Q: What chemical problem does this site pose?

A: The target, an HPr family phosphocarrier protein from Robinsoniella, presents acidic residues and arginines beside exposed hydrophobic side chains and open backbone. An antibody Fv has to accommodate them all at once. Every structure here is predicted, and every verdict on binding is computed from those models rather than measured.

Q: Here is the target: MNRGMKINLNEVSKAQEFVKLCSTYEDDVNVYSGRYILDGKSIIGIFSADLSQTVQAEILTPDKAVADDFYTKISKYGVK

And the starting design: VH: EVQLQQSGAELVKPGASVKLSCKASGYTFTGYRMHWVKQRPGQGLEWIGLINTDSGRTYYNEKFKTRATLTVDKSSSTAYMQLSSLTSEDSAVYYCARLPLITEGGYLDVWGTGTTVTVSS VL: QIVLTQSPALMAASPGEKVTITCSVSSSVSNSFLHWYQQKSETSPKPWIYGDDKLASGVPIRFSGSGSGTSYSLTISSLEAEDAATYYCQQNDGYLATFGGGTKLEIK

Folding the sequences together gives this model.
């Protein structure tokens, strides 16, 4: 599965910060974790995942400007 | 048992609005997205749109986005579709169907029994 | 806007025959998001094949799916009377979903 941006949310503070960021967008954010699609706006949903593994985050939006803004802001969680 | 119970048949006049309900039971309502599908008599399935039952975010087929409104009531685990400015072309069976959030097997796994809407003068 | 075109729209076949139904997709989609539903008269659609080639619960093994990118098919290796139905392909790659126009399969 190659959707959105690969990110690490392997610390509680990163996951909390990420959920807050997603919640600032009207558009939904999918977080692909193995076989599951998690809601990027749900703290309970995100903590249900194995966060020791890389996940992929995708914003579901037809607006390129919104997508570019989102991916710029989550790049700080990017895989190096 | 997972069920989607849809509201009863509607007989309405052209130009009116209708609000259909889809009550979910047997599962965590906010863990699945809800889709709505139209089927005219003898015709195929036509996707209307979906709603994220947790956030309330909606996505519509362009054909319906000016007349259809999807909403949810989380406290009653009920999804709604309102369709306005009805014409005879809106006479159809309307289904709700849920989508699990999984990468493999993310298909519409449970469908409601459908609500028949008949638009006639 | 992704359009799914099913072929044929209507067909009839005899018990025991091999049947193939096709679904052409206007833009490439991931196999994981291409699904098939079976619908019989006056009933809700039932999940049938998901993620291109996986059978939903209770679906007989005479059914199979295959395809990739823009071309997908549903095959019945040996048609049985209870297979008479309309079959729809569907894609939900992204935040939009679309259905094919359906293939009505009748028994001779």
């Amino acid at each position: 599965m190659n959707r959105g941006m690969k990110i690490n949310l392997n610390e509680v503070s990163k996951a909390q910060e990420f959920v807050k960021l997603c919640s600032t967008y009207e558009d939904d954010v999918n977080v692909y974790s193995g076989r599951y699609i998690l809601d990027g706006k749900s703290i309970i949903g995100i903590f249900s995942a194995d966060l020791s593994q890389t996940v992929q985050a995708e914003i579901l939006t037809p607006d390129k400007a919104v997508a570019d803004d989102f991916y710029t802001k989550i790049s700080k969680y990017g895989v190096k | 048992e997972v069920q989607l119970q849809q509201s009863g048949a509607e007989l309405v006049k052209p130009g009116a609005s209708v609000k259909l309900s889809c009550k979910a039971s047997g599962y965590t309502f906010t863990g699945y997205r809800m889709h709505w599908v139209k089927q005219r008599p003898g015709q195929g399935l036509e996707w209307i749109g979906l709603i994220n039952t947790d956030s309330g975010r909606t996505y519509y087929n362009e054909k319906f986005k000016t007349r259809a409104t999807l909403t949810v009531d989380k406290s009653s685990s009920t999804a709604y579709m309102q369709l306005s400015s009805l014409t005879s072309e809106d006479s159809a069976v309307y289904y709700c169907a849920r989508l699990p959030l999984i990468t493999e097997g993310g298909y519409l796994d449970v469908w409601g029994t459908g609500t028949t809407v008949t638009v006639s003068s | 806007q992704i359009v799914l075109t099913q072929s044929p729209a209507l067909m009839a076949a005899s018990p025991g025959e091999k049947v193939t139904i096709t679904c052409s997709v206007s833009s490439s989609v991931s196999n994981s998001f291409l699904h098939w539903y079976q619908q019989k008269s006056e009933t809700s659609p039932k999940p049938w094949i998901y993620g291109d080639d996986k059978l939903a619960s209770g679906v007989p093994i005479r059914f199979s799916g295959s395809g990739s990118g823009t071309s997908y098919s549903l095959t019945i290796s040996s048609l049985e009377a209870e297979d008479a139905a309309t079959y729809y392909c569907q894609q939900n790659d992204g935040y939009l979903a679309t259905f094919g126009g359906g293939t009505k399969l009748e028994i001779k």

How are residues named?

A: Numbering is sequential along each chain. H: and L: mark the binder's heavy and light chains; residues without a prefix are the target's.

Q: In CDR-L3, L:Y95 rests against L60, T61 and P62. How does Y to S at position L:95 alter predicted recognition?

A: It worsens, and the variant has no reliable pose. Serine is probably too small to cover that largely nonpolar patch.

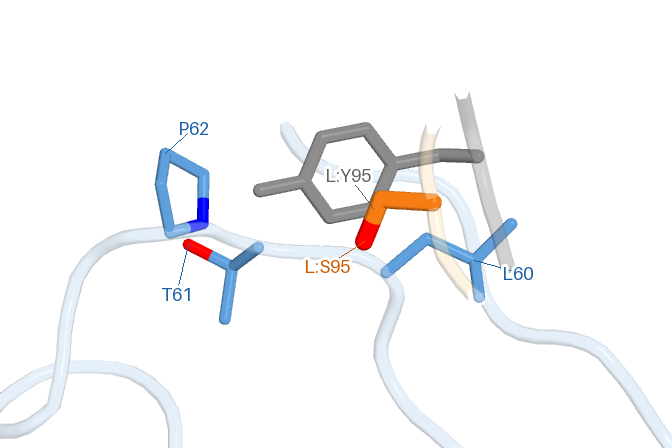
Y to S at position L:95 near L60, T61 and P62, overlaid on the earlier pose, with the old side chain gray, the new one orange and target residues blue. In every panel, a dashed line is a polar contact in that particular model; the discussion ignores those that don't recur across predictions.

Q: In CDR-H2, H:R57 forms a salt bridge with D27 and touches D28. Would R to Y at position H:57 make binding worse or better?

A: Worse, by prediction. Tyrosine lies along E26, D27 and D28 and hydrogen-bonds to the L60 backbone. CDR-H3 gains contacts, but these apparently cannot offset losing the D27 salt bridge and L:Y95's hold on T61 and P62.

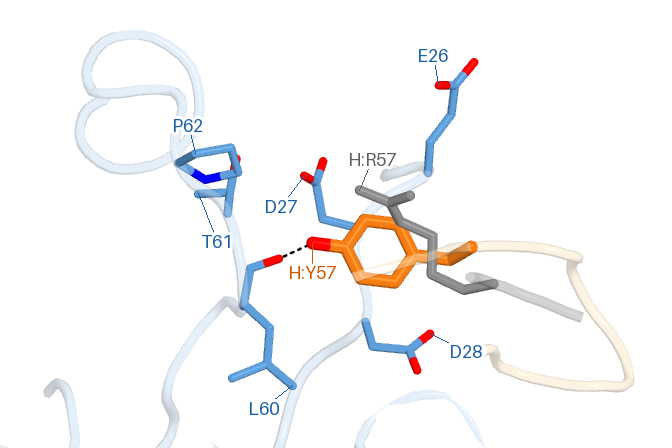
R to Y at position H:57, with E26, D27, D28 and L60 to P62.

Q: Take D to K at position H:54, Y to Q at L:50 and K to N at L:54 together. H:D54 sits near the like-charged D39; the other two make no steady contact. Stronger, weaker or no change?

A: Much stronger in the prediction, so this becomes the best design so far. H:K54 only grazes D39, the light-chain pair stays uninvolved, and CDR-H3 gains contacts with R35, I37 and L38, although L:D93 loses its salt bridge to R3. Relieved repulsion is a plausible cause, but no mutation is tested alone.

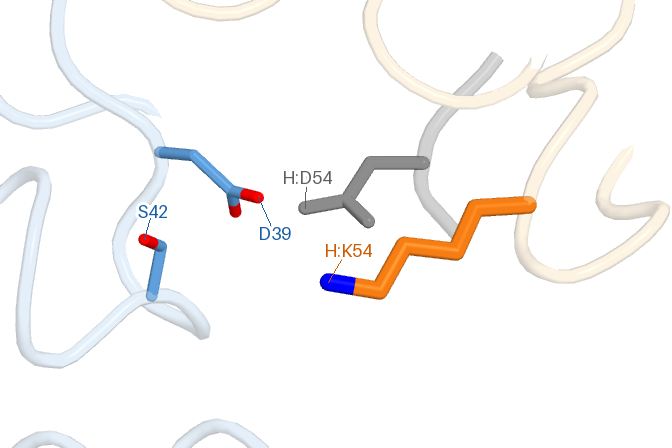
D to K at position H:54, with D39 and S42.

Q: Now R to Y at position H:57, Y to W at H:59 and F to R at L:33. H:R57 pairs with D27, H:Y59 hydrogen-bonds to the backbone of D28 and L60, and L:F33 skims R3, G34 and R35. What happens to recognition?

A: Predicted recognition worsens sharply, with no dependable pose. The variant removes a salt bridge and a hydroxyl and may put arginine near arginines, so the blame cannot be assigned.

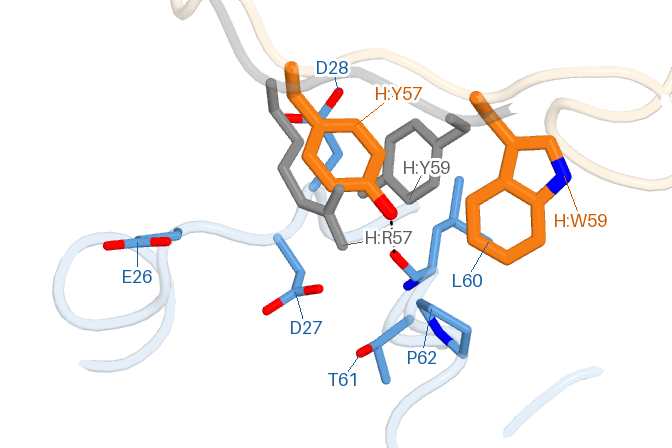
R to Y at position H:57 and Y to W at H:59, with E26 to D28 and L60 to P62.

Q: L:G94 brushes E58 and L60. Would G to A at position L:94 be worse or better?

A: It is predicted to be worse. Alanine adds only glancing contact with N30 and Y32, while H:L101 settles against D39. The contacts don't explain the loss; perhaps the loop needs glycine's flexibility.

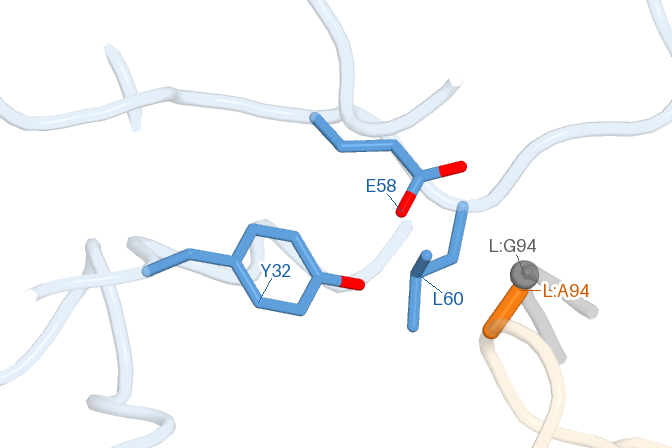
G to A at position L:94, with Y32, E58 and L60.

Q: Sort Y to G at position H:59, L to Y at H:101 and S to N at L:30. H:Y59 holds D28 and L60, H:L101 grazes I37 to D39, and L:S30 has no steady partner.

A: A much weaker predicted binder, without a credible pose. Stripping away the H:59 side chain is a likely contributor, though the other mutations may matter too.

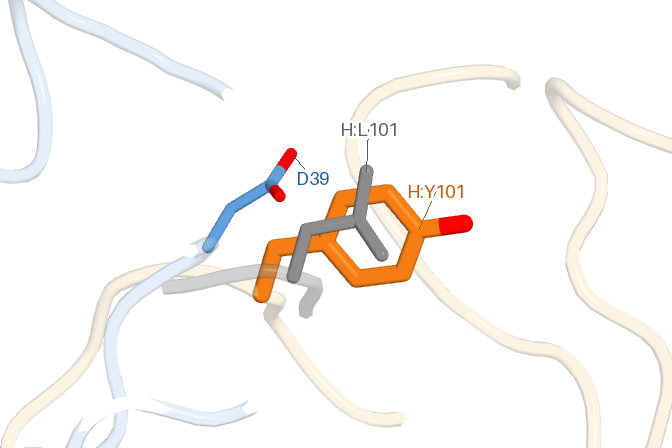
L to Y at position H:101, with D39.

Q: H:Y59 both packs against D28 and L60 and bonds to their backbone. How does Y to R at position H:59 alone affect recognition?

A: It worsens greatly in the model, and no pose is convincing. Arginine might seem suited to the nearby acids, but it probably cannot reproduce a rigid ring with a precisely placed hydroxyl.

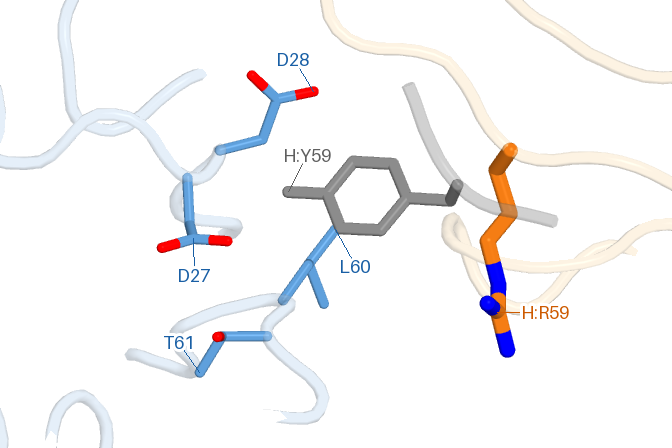
Y to R at position H:59, with D27, D28, L60 and T61.

Q: Back at L:G94, lightly touching E58 and L60, would G to P at position L:94 hurt or help?

A: It is expected to hurt. Proline keeps those faint contacts and just reaches R3. Like alanine, it restricts the backbone, which fits a need for glycine here.

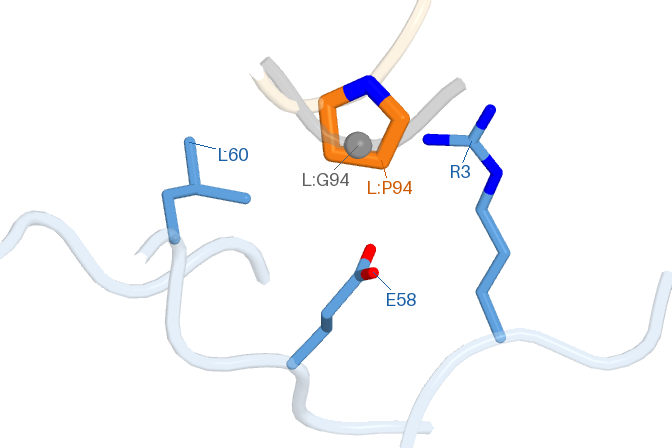
G to P at position L:94, with R3, E58 and L60.

Q: L:Y95 covers L60, T61 and P62. Is Y to F at position L:95 stronger, weaker or no change?

A: Weaker, as modelled. The ring still meets L60 and P62 but loses T61. Taken with serine, this suggests that both ring and hydroxyl matter.

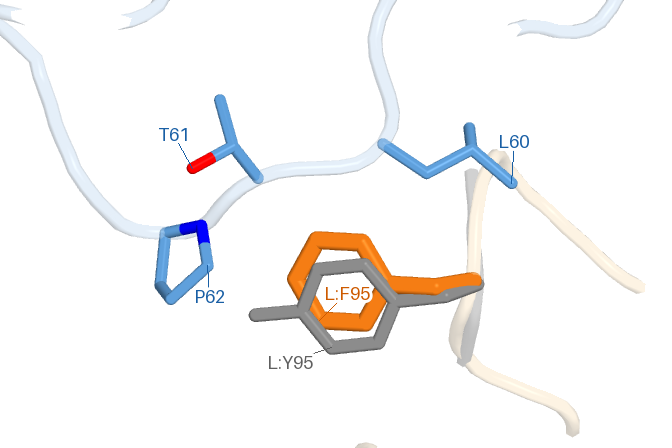
Y to F at position L:95, with L60, T61 and P62.

Q: How does Y to Q at position H:59, replacing the ring that grips D28 and L60, alter recognition?

A: Predicted recognition falls steeply, and the pose becomes uncertain. Glutamine can hydrogen-bond, but is shorter and more flexible, so polarity alone seems insufficient.

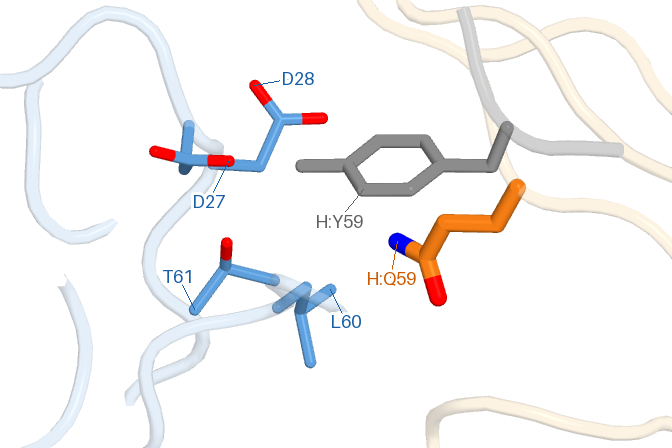
Y to Q at position H:59, with D27, D28, L60 and T61.

Q: H:N52 touches D28 and hydrogen-bonds to it. Would N to H at position H:52 be worse or better?

A: Far worse, the prediction says. Histidine still touches D28 but loses the hydrogen bond. H:R33 also loses its packing on D28 and H:I102 leaves L38, though H:E104 gains a bond to Y36. The compact amide probably fits where a ring cannot align.

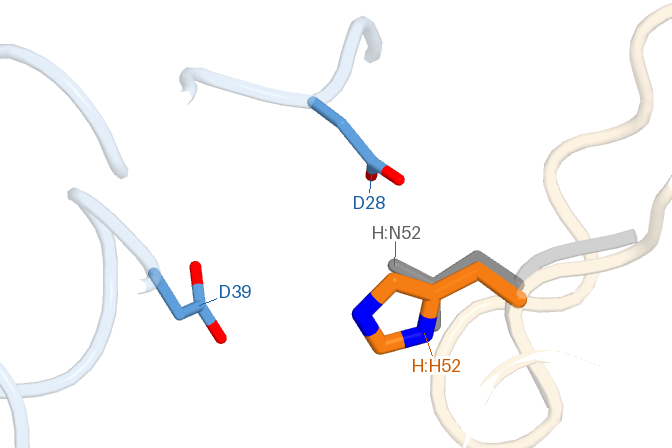
N to H at position H:52, with D28 and D39.

Q: L:F33 makes only slight contact with R3, G34 and R35. Which bin does F to Y at position L:33 fall into?

A: Weaker predicted binder. Tyrosine packs against R35 and bonds to its backbone, but H:T103 loses packing with I37, and L:Y95 with T61. The new bond may pull the binder away from a better fit elsewhere.

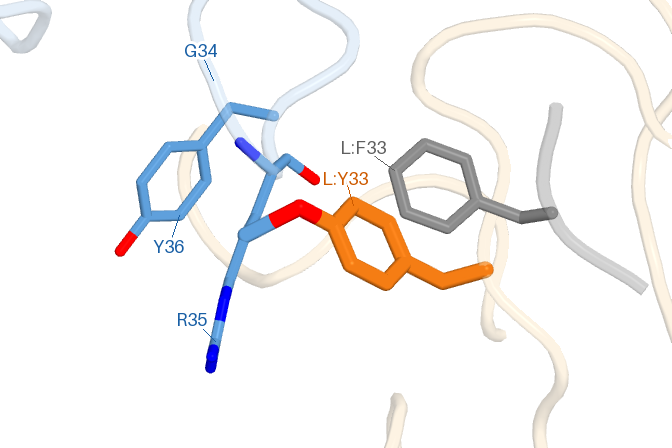
F to Y at position L:33, with G34, R35 and Y36.

Q: What does Y to L at position H:59 do to recognition, given tyrosine's bonds to the D28 and L60 backbone?

A: It worsens in the model, though less than with arginine or glutamine. Leucine packs against L60 and P62 without those bonds. H:R57 gains E26 and the light chain reaches N2, while CDR-H3 loses contacts with I37 and L38. Hydrophobic bulk seems to do part of tyrosine's job.

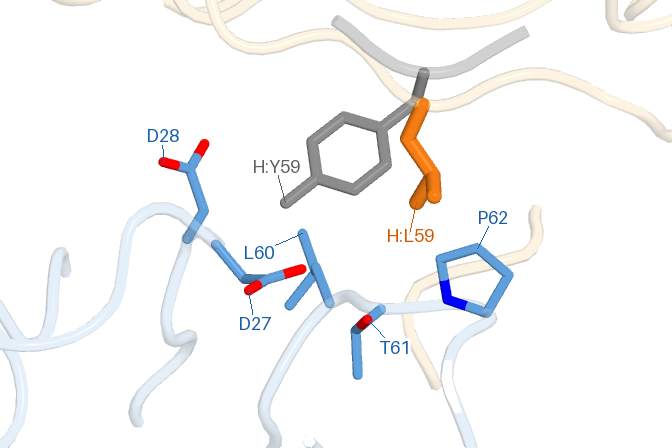
Y to L at position H:59, with D27, D28 and L60 to P62.

Q: Consider G to E at position H:106, S to A at L:30 and S to Y at L:32. The glycine grazes I37, and neither serine has a steady contact. Worse or better?

A: Neither; predicted binding is about the same, and the mutations are not kept. H:E106 pairs with R3 and touches I37, L:A30 brushes M1, and L:Y32 lies against G34 and R35. Burying polar groups and stiffening a loop could cancel those gains, but the contacts alone don't say.

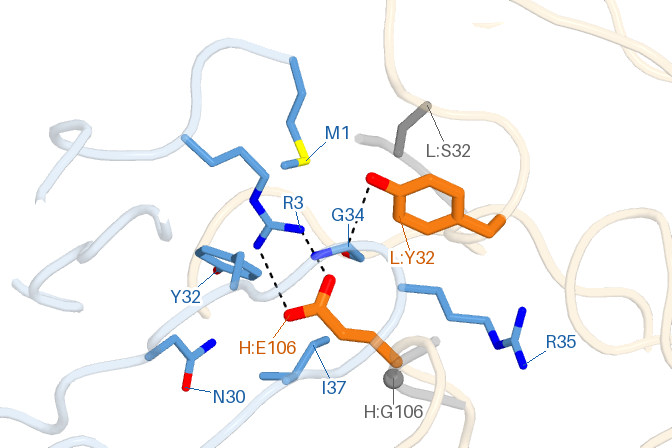
G to E at position H:106 and S to Y at L:32, with target residues including R3, G34, R35 and I37.

Q: H:R57 lies against E26 and D27, forming a salt bridge with D27. Sort R to M at position H:57.

A: A much weaker binder by prediction. Methionine retains only packing with D27, and H:I102 loses L38. Since tyrosine also does worse here, the positive charge probably matters.

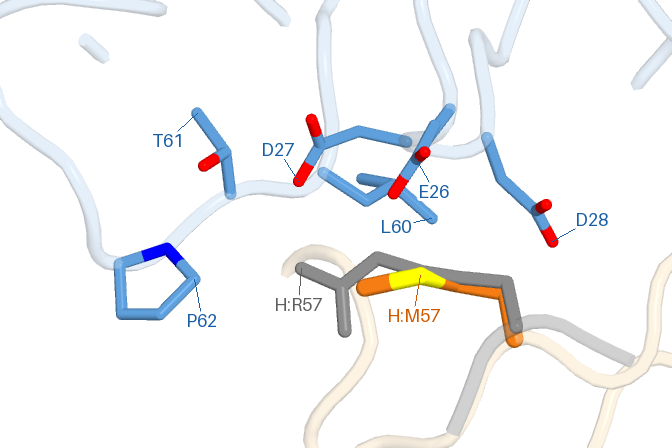
R to M at position H:57, with E26 to D28 and L60 to P62.

Q: L:N31, in CDR-L1, has no steady target contact. How does N to F at position L:31 alter recognition?

A: Predicted recognition improves, making this the best design so far. The ring packs against Y32 and Q56. L:S30 now bonds to M1 and N2, and L:G51 to R35, while H:R33 loses packing with D28. Phenylalanine probably covers unused strand surface and steadies its loop.

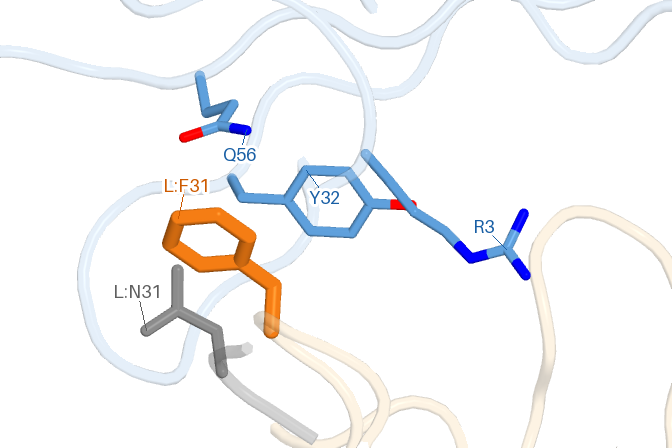
N to F at position L:31, with R3, Y32 and Q56.

Q: H:T53, in CDR-H2, also lacks a steady contact. Would T to A at position H:53 be worse or better?

A: Better in the prediction, and it is kept. Alanine has no steady contact either, so any explanation is indirect: it may help position its neighbours H:N52 and H:K54.

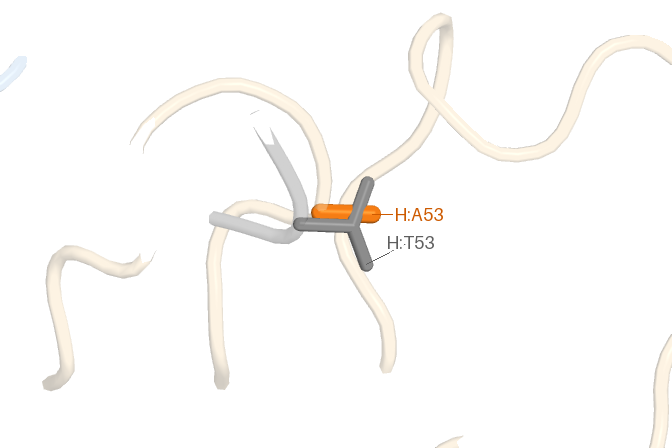
T to A at position H:53, with no target residue close enough to draw.

Q: Which design is best overall?

A: The one carrying H:A53, H:K54, L:F31, L:Q50 and L:N54. It is predicted to bind far better than the start, with a confidently modelled interface in which H:K54 forms a salt bridge with D39.

Its sequence is: VH: EVQLQQSGAELVKPGASVKLSCKASGYTFTGYRMHWVKQRPGQGLEWIGLINAKSGRTYYNEKFKTRATLTVDKSSSTAYMQLSSLTSEDSAVYYCARLPLITEGGYLDVWGTGTTVTVSS VL: QIVLTQSPALMAASPGEKVTITCSVSSSVSFSFLHWYQQKSETSPKPWIQGDDNLASGVPIRFSGSGSGTSYSLTISSLEAEDAATYYCQQNDGYLATFGGGTKLEIK

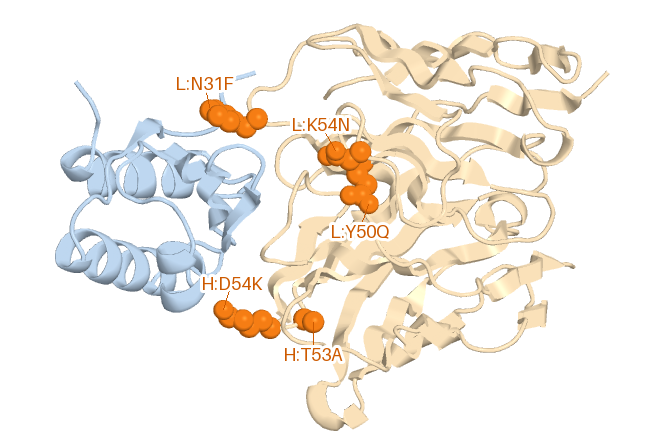
The final complex, with the target pale blue, the binder pale orange and side chains that differ from the start as orange spheres.

Q: What does this target want from a binder?

A: The predictions favor positive charge facing its acids: H:R57 at D27, H:R33 at D28 and probably H:K54 at D39, with the small amide of H:N52 bonding to D28. They favor tyrosines at H:59, for the D28 and L60 backbone, and at L:95, for L60 to P62, plus phenylalanine at L:31 against Y32 and Q56. CDR-H3 lies along R35 to L38, using backbone hydrogen bonds, hydrophobic H:I102 and acidic H:E104. Glycine is preferred at L:94, phenylalanine over tyrosine at L:33, and alanine over threonine at H:53.

The models argue against neutralising H:57, putting histidine at H:52, replacing either key tyrosine, or adding a contact at the expense of existing ones.